The target is a bacterial protein containing a LAGLIDADG homing endonuclease domain. Its binding site combines a helical patch rich in aromatic residues, neighbouring strands, and several polar, charged loops.

Target sequence: MLSNTEAAYLAGIIDGEGTITLTKMHKGEHRRPIISIASTDKDLLFYIQHLVGGYITSKKNYKPSIHKDSFVLTIKNKQDLFNILKEIAPYLIISHKKKRASLILERYNELTPRNGKYTPETQLLKQQFEDEFLSIK

Starting minibinder, 90 residues: NRFIRRLERRFDALMARLFSRLSAFRSSVRAERRAFRDAVQALPSLSRRARRLYYAVESIFSFIEYLINSIEDYFEYLQERFGRFIQALE

Backbone model:
């Protein structure tokens, strides 16, 4: 559980350097929500990881003599992600990120059967939801 | 169909147990990581060599988190594939 100052700080980082999106983790599956934060500063990403979890991967660096190595913290655990979005949404400033956060919080669970069984109606609604979400820019 | 419903119940029970145990393990790893960080932060200072070792331990905890997330991702993928399989039987 984040303090108000921690939530505001994380919202600021996500506004500036973060992405709230839906992605396919495996071919043929429906999209899942993630938060990703890119940075060249590992200390920043470790700090965020201590607050909210997630995992860190390296980005490929094609010009290491010119560019610093960069890293991405990805949050995809559903409980972690939903807790974060609930706590930071009031502090997000960037309109499309705020809209995306709200849409995930309000619609994702009702359109995502826990047992993986999609009726034709739910599948259509899920596809419409994904299309609507991804059109938010 | 009674056979299909029985199969679903057994699979759902298995997955619930696997997710529960993974969640408990994640919590234990995070608790140990917090304890480690708190103990180090209680020290008045670290040498450059000791700080380097601290970051190495932090990197190992970060990698364990990656492994836990990877396992969870495959559990979720298995659930979705099983659901599609059941629908094909119905």
């Amino acid at each position: 559980m984040l303090s108000n100052t921690e939530a505001a700080y994380l919202a600021g980082i996500i506004d500036g350097e973060g992405t709230i999106t839906l992605t396919k983790m495996h071919k043929g599956e429906h999209r899942r929500p993630i938060i990703s934060i890119a940075s060249t500063d590992k200390d920043l990403l470790f700090y965020i990881q201590h607050l909210v979890g997630g995992y860190i991967t390296s980005k490929k660096n094609y010009k290491p003599s010119i560019h610093k190595d960069s890293f991405v913290l990805t949050i995809k655990n559903k409980q972690d992600l939903f807790n974060i979005l609930k706590e930071i949404a009031p502090y997000l400033i960037i309109s499309h990120k705020k809209k995306r956060a709200s849409l995930i919080l309000e619609r994702y669970n009702e359109l995502t059967p826990r047992n993986g069984k999609y009726t034709p109606e739910t599948q259509l609604l899920k596809q419409q939801f994904e299309d609507e979400f991804l059109s938010i820019k | 169909n009674r056979f299909i419903r029985r199969l679903e119940r057994r699979f759902d029970a298995l997955m619930a147990r696997l997710f529960s145990r993974l969640s408990a393990f994640r919590s234990s790893v995070r608790a140990e990581r917090r304890a480690f960080r708190d103990a180090v932060q209680a020290l008045p200072s670290l040498s450059r060599r000791a700080r380097r070792l601290y970051y190495a331990v932090e990197s190992i905890f970060s990698f364990i988190e990656y492994l836990i997330n990877s396992i969870e991702d495959y559990f979720e993928y298995l659930q979705e594939r099983f659901g599609r399989f059941i629908q094909a039987l119905e």

The binder's two helices run past target Phe46, Tyr47 and His50 on the helical patch, across the strand bearing target Tyr55 and Ile56, and on to the loops around target His26 and Lys117. All complexes here are modelled, and the outcomes drawn from them are predictions, not measurements. Each variant is made from and compared with the template, the best design so far.

## Variant 1

With p.Ser62Gln, predicted affinity falls. Binder Ser62 hydrogen-bonds to target Gln49, whereas the longer glutamine rests against target Ile56 and bonds to its backbone. Binder Asp73 also stops packing against target His26, and the new contacts apparently do not cover these losses.

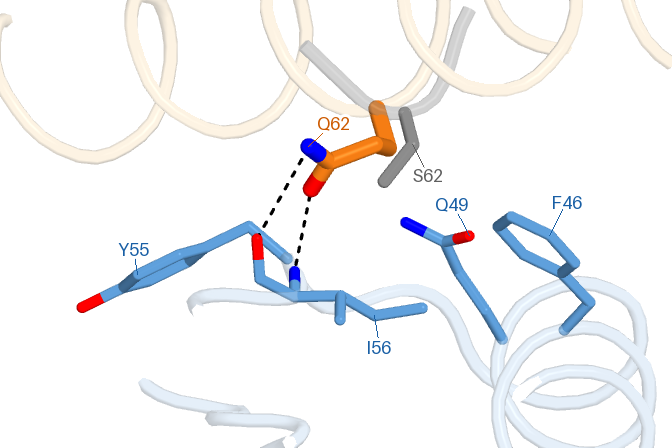
Close-up of p.Ser62Gln, with the old side chain gray, the new one orange, and target Phe46, Gln49, Tyr55 and Ile56 blue. The close-ups each come from a single predicted structure, whose polar contacts are dashed; a bond that most other predictions lack is treated as absent in the text.

## Variant 2

The replacement p.Glu8Leu is predicted to be harmless, with no gain, and is not kept. A salt bridge to target Lys117 gives way to a glancing contact with target Asn115, suggesting that this bridge contributes little.

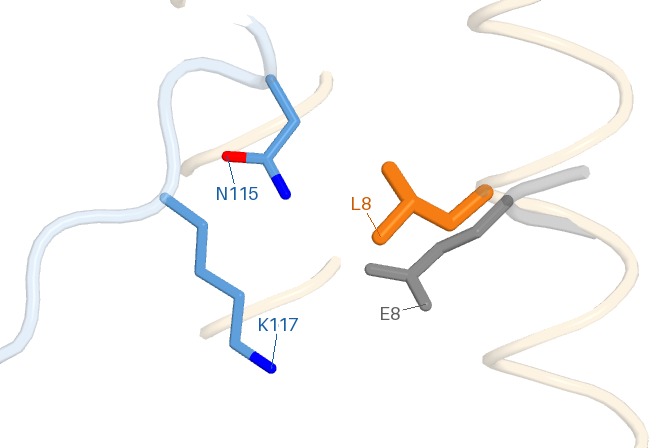
The p.Glu8Leu replacement with target Asn115 and Lys117.

## Variant 3

The p.Tyr66Arg variant is a poorer predicted binder. Both side chains lie against target Tyr55 and Thr57, though a flat ring may suit that surface better than a flexible, charged chain. Elsewhere, binder Glu72 loses its packing against target Asn77, and binder Glu80 its bond to the backbone of target His30.

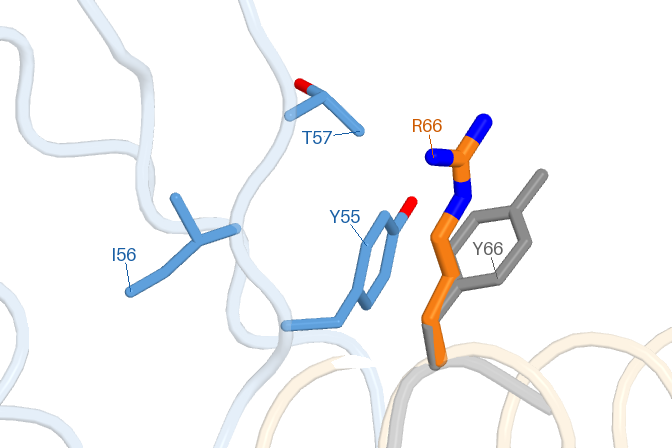
Target Tyr55, Ile56 and Thr57 around p.Tyr66Arg.

## Variant 4

Together, p.Arg26Ala and p.Tyr66Phe lower predicted affinity. Alanine gives up the arginine's contact with target Asn77, while phenylalanine, lacking only the hydroxyl, still meets target Tyr55 and Thr57. The lost contact is a plausible cause, but neither replacement is tested alone.

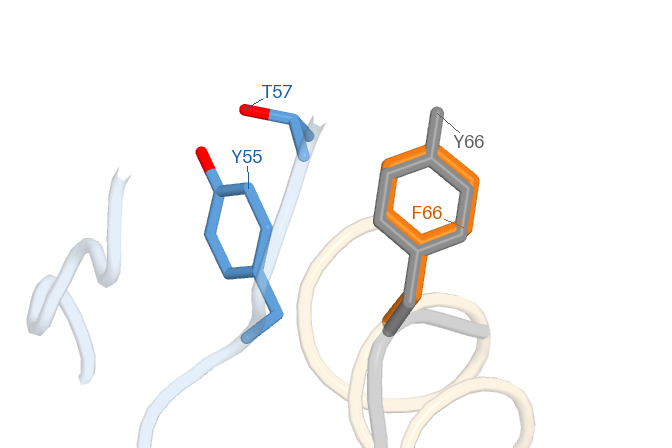
Close-up of p.Tyr66Phe with target Tyr55 and Thr57.

## Variant 5

When p.Asp73Arg and p.Glu80Gly are combined, predicted affinity falls sharply. In the template, binder Asp73 hydrogen-bonds to target His26 and pairs with target Arg32, while binder Glu80 bonds to the backbone of target His30. The variant cannot be placed reliably on the target. Repulsion between arginines and a helix loosened by glycine are both possible explanations.

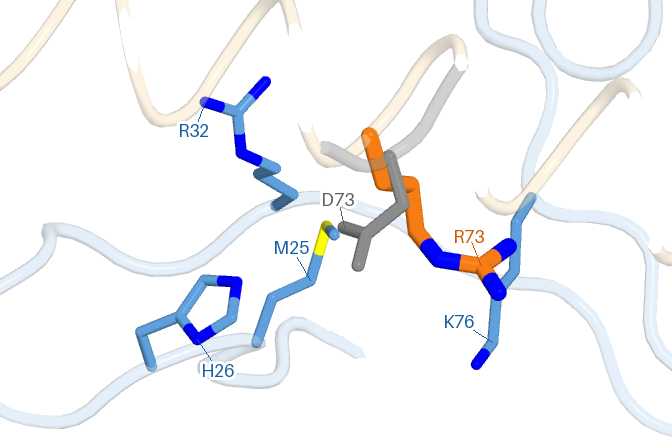
The p.Asp73Arg replacement with target Met25, His26, Arg32 and Lys76.

## Variant 6

After p.Arg37Ala, predicted affinity is about the same, and the template stays. Arginine leans on target His50, which alanine only grazes, so the long basic side chain seems to add little here.

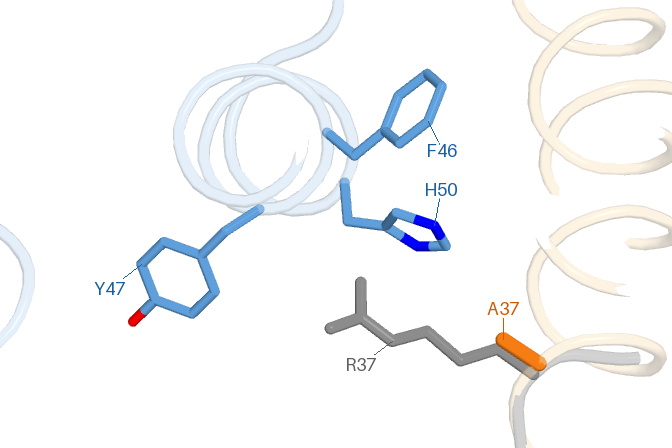
Target Phe46, Tyr47 and His50 around p.Arg37Ala.

## Variant 7

The replacement p.Gln79Glu is predicted to be neutral and is left out. Both amide and acid merely brush target Arg114, Asn115 and Gly116, and the added charge forms no salt bridge.

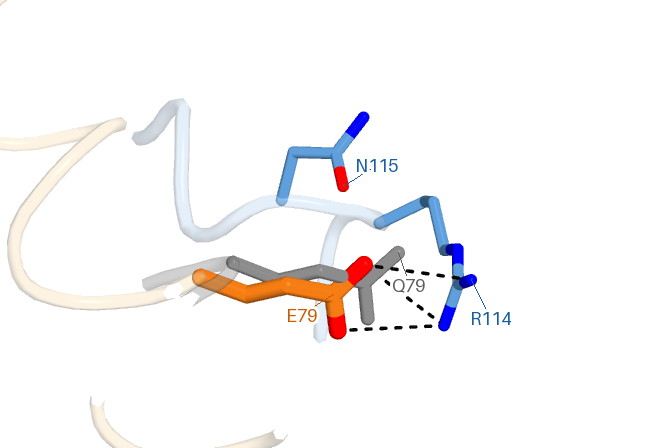
Close-up of p.Gln79Glu with target Arg114 and Asn115.

## Variant 8

With p.Arg30Lys, predicted affinity is lower. Lysine preserves the salt bridge to target Asp80, so the local contacts do not explain the result. Farther away, binder Glu76 stops packing against target Arg32.

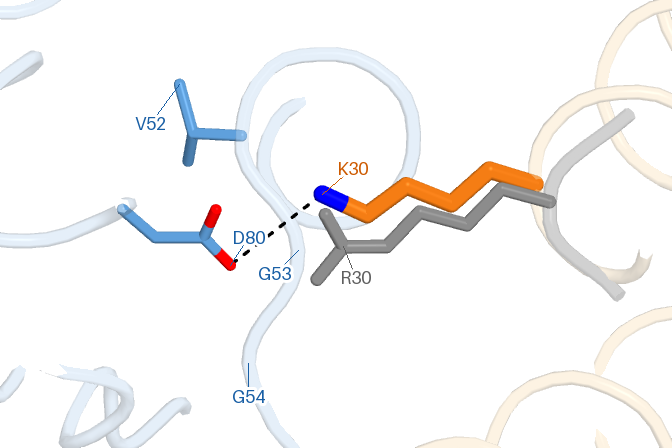
The p.Arg30Lys replacement with target Val52, Gly53, Gly54 and Asp80.

## Variant 9

Pairing p.Arg30Pro with p.Glu65Arg gives a far poorer predicted binder, with no dependable bound arrangement. Proline cannot reproduce the salt bridge to target Asp80 and may distort the first helix. The other replacement reverses a charge in light contact with target Gln49, Gly54 and Tyr55. Either could contribute.

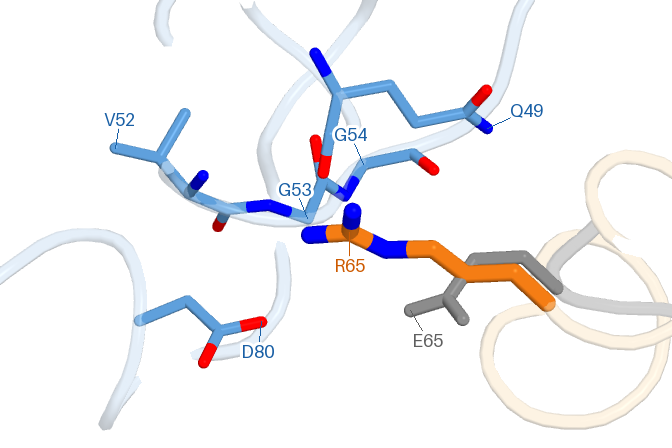
Close-up of p.Glu65Arg, laid onto the template's pose, with target Gln49, Val52, Gly53, Gly54 and Asp80.

## Variant 10

The p.Arg37Lys variant is a comparable predicted binder and is not adopted. Lysine rests on target His50 as arginine does. Elsewhere, binder Tyr77 gains contact with target Glu29 and binder Asp73 loses its salt bridge to target Arg32, with no evident net effect.

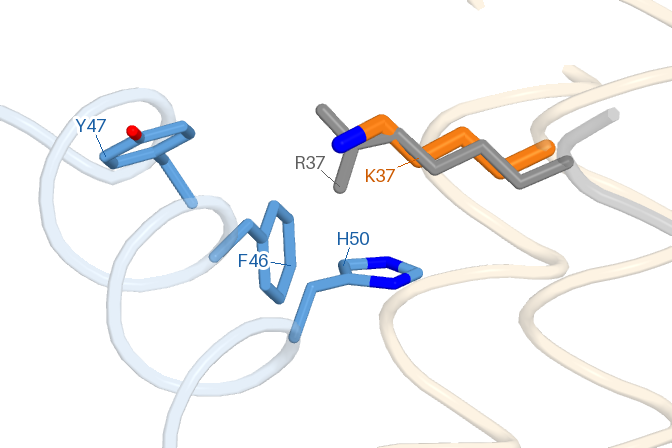
Target Phe46, Tyr47 and His50 around p.Arg37Lys.

## Variant 11

The combination of p.Arg26Ser and p.Ser62Trp is predicted to be very harmful. In the template these positions touch target Asn77 and Gln49, respectively, but the variant's placement is too uncertain to assign contacts. Tryptophan may crowd a space suited to serine, although loss of the arginine could also matter.

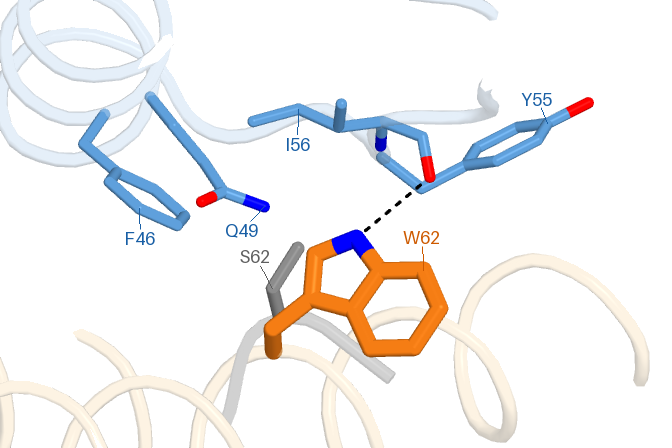
The p.Ser62Trp replacement with target Phe46, Gln49, Tyr55 and Ile56.

## Variant 12

With p.Tyr77Glu, predicted affinity falls. The tyrosine ring lies against target His26, which glutamate scarcely reaches. Binder Asp73 and Glu80 also lose hydrogen bonds to target His26 and the His30 backbone, respectively, so the ring may help seat this loop.

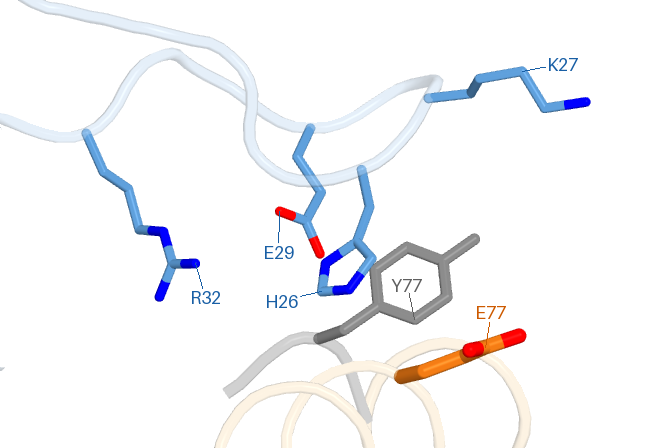
Close-up of p.Tyr77Glu with target His26, Lys27, Glu29 and Arg32.

## Variant 13

With p.Glu58Met, predicted affinity rises sharply, and this variant succeeds the starting design as the template. Both residues contact target Phe46, but methionine offers the ring a pliable, nonpolar surface and probably avoids the cost of stripping water from a carboxylate.

Nearby hydrogen bonds shift toward the target backbone. Binder Arg33 and Ser62 trade their bonds with the side chain of target Gln49 for the backbones of target Gln49 and Ile56, respectively, and binder Arg34 gains one to the backbone of target His50.

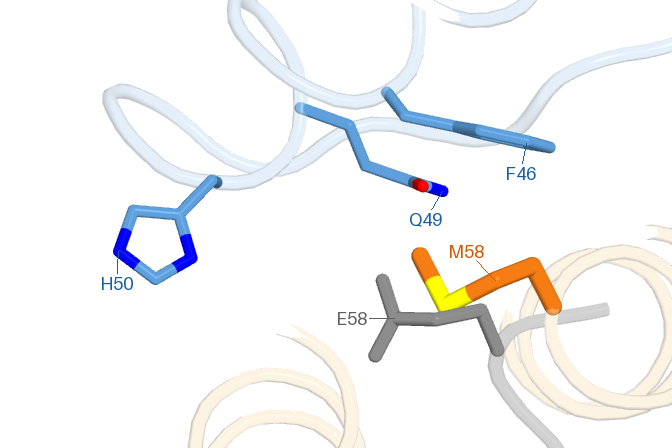
Target Phe46, Gln49 and His50 around p.Glu58Met.

## Variant 14

The variant carrying p.Tyr55Pro and p.Ser62Thr is a much poorer predicted binder. Binder Tyr55 hydrogen-bonds to target Asp43 and lies against target Phe46, whereas proline holds no lasting contact and may disrupt the helix. Threonine keeps the backbone bond to target Ile56 and adds a bond to target Gln49. Proline is therefore the likelier cause, though it is not isolated.

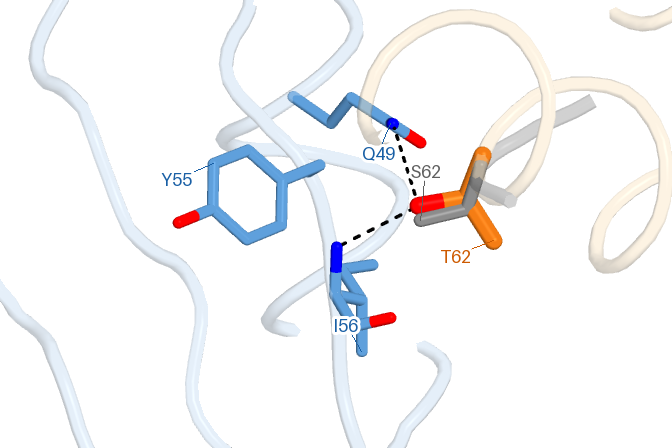
The p.Ser62Thr replacement with target Gln49, Tyr55 and Ile56.

## Variant 15

The replacement p.Arg37Tyr is predicted to be helpful and joins the template. Arginine at this stage touches target Tyr47 and His50, and tyrosine reaches target Phe46 as well. Since alanine and lysine make little difference in the starting design, the gain likely comes from fitting a ring into this aromatic cluster more than from removing a charge.

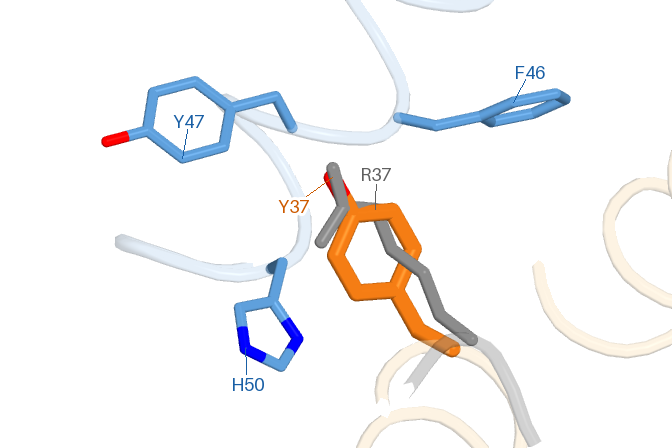
Close-up of p.Arg37Tyr with target Phe46, Tyr47 and His50.

## Variant 16

With p.Glu76Tyr and p.Gln87Leu together, predicted affinity is higher, and both enter the template. Tyrosine stays against target Arg32 but gives up salt bridges to target Arg32 and Lys78. Leucine stays against target Lys117 but loses the bond to the backbone of target Tyr118.

Arginine can stack with rings and lysine has a long hydrocarbon stem, which may explain why less polar partners suit them. Binder Tyr77 also gains a backbone hydrogen bond to target Glu29. The credit belongs to the pair of replacements.

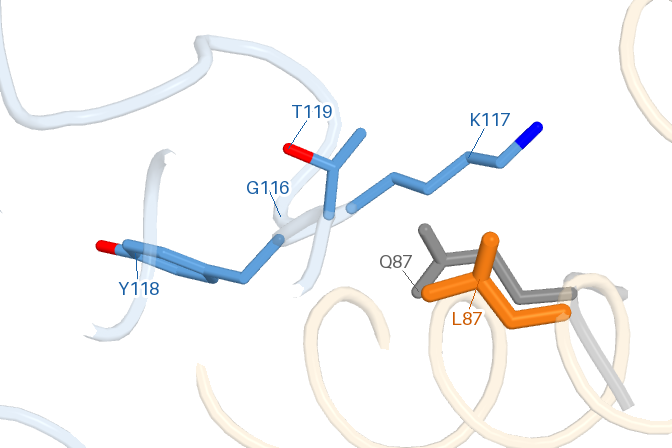
Target Gly116, Lys117, Tyr118 and Thr119 around p.Gln87Leu.

## Variant 17

The replacement p.Arg30His leaves predicted affinity essentially unchanged and is not kept. Histidine only skims target Gly53 and Asp80, and the arginine's salt bridge disappears. Binder Arg26 now pairs with target Asp80, which may compensate.

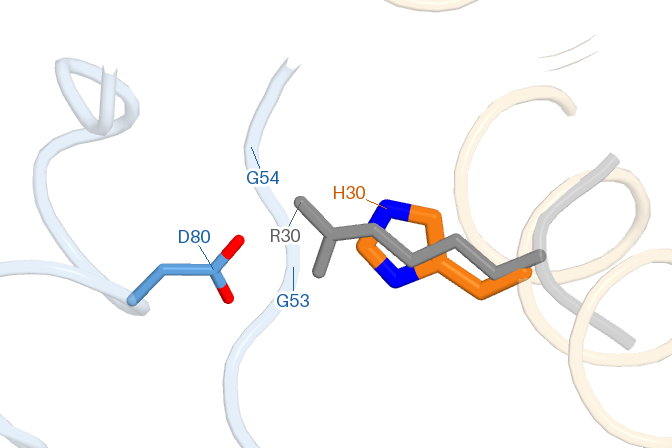
The p.Arg30His replacement with target Gly53, Gly54 and Asp80.

## The best design

Variant 16 ranks highest and is a far better predicted binder than the start. It carries p.Arg37Tyr, p.Glu58Met, p.Glu76Tyr and p.Gln87Leu.

Final sequence: NRFIRRLERRFDALMARLFSRLSAFRSSVRAERRAFYDAVQALPSLSRRARRLYYAVMSIFSFIEYLINSIEDYFYYLQERFGRFILALE

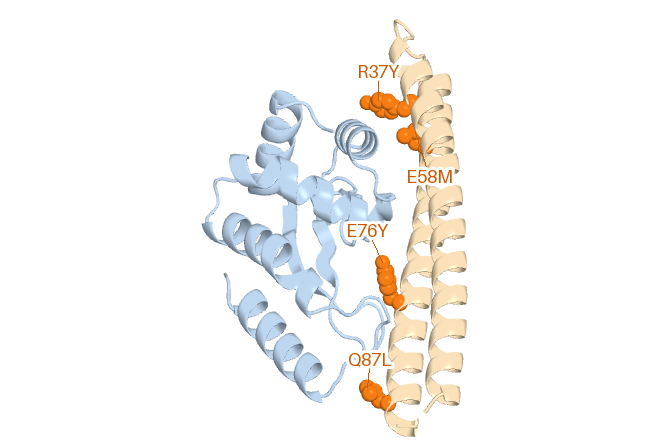
The final complex, with the target pale blue, the binder pale orange, and side chains that differ from the start as orange spheres.

## What the target wants

The predictions most clearly favor nonpolar and aromatic cover for target Phe46, Tyr47 and His50: methionine at binder position 58 and tyrosine at 37, alongside the retained binder Tyr55. Along the target strand, they favor a small hydrogen-bonding serine at binder position 62 and tyrosine over arginine at 66.

Toward the loops, they favor binder Tyr77 against target His26, and binder Tyr76 and Leu87, as a pair, against target Arg32 and Lys117. Binder Asp73 and Glu80, also tested only together, supply polar contacts that appear worth keeping. At binder position 30, arginine and histidine are both acceptable while lysine does worse, so a salt bridge alone is a poor guide. Binder positions 8 and 79 tolerate the replacements tried.

The predictions argue against an acid at binder position 58 or 77, and against long or bulky side chains at 62. Proline or glycine within the helices and acid-to-arginine reversals at binder positions 65 and 73 are also best avoided, although each appears only in a double replacement.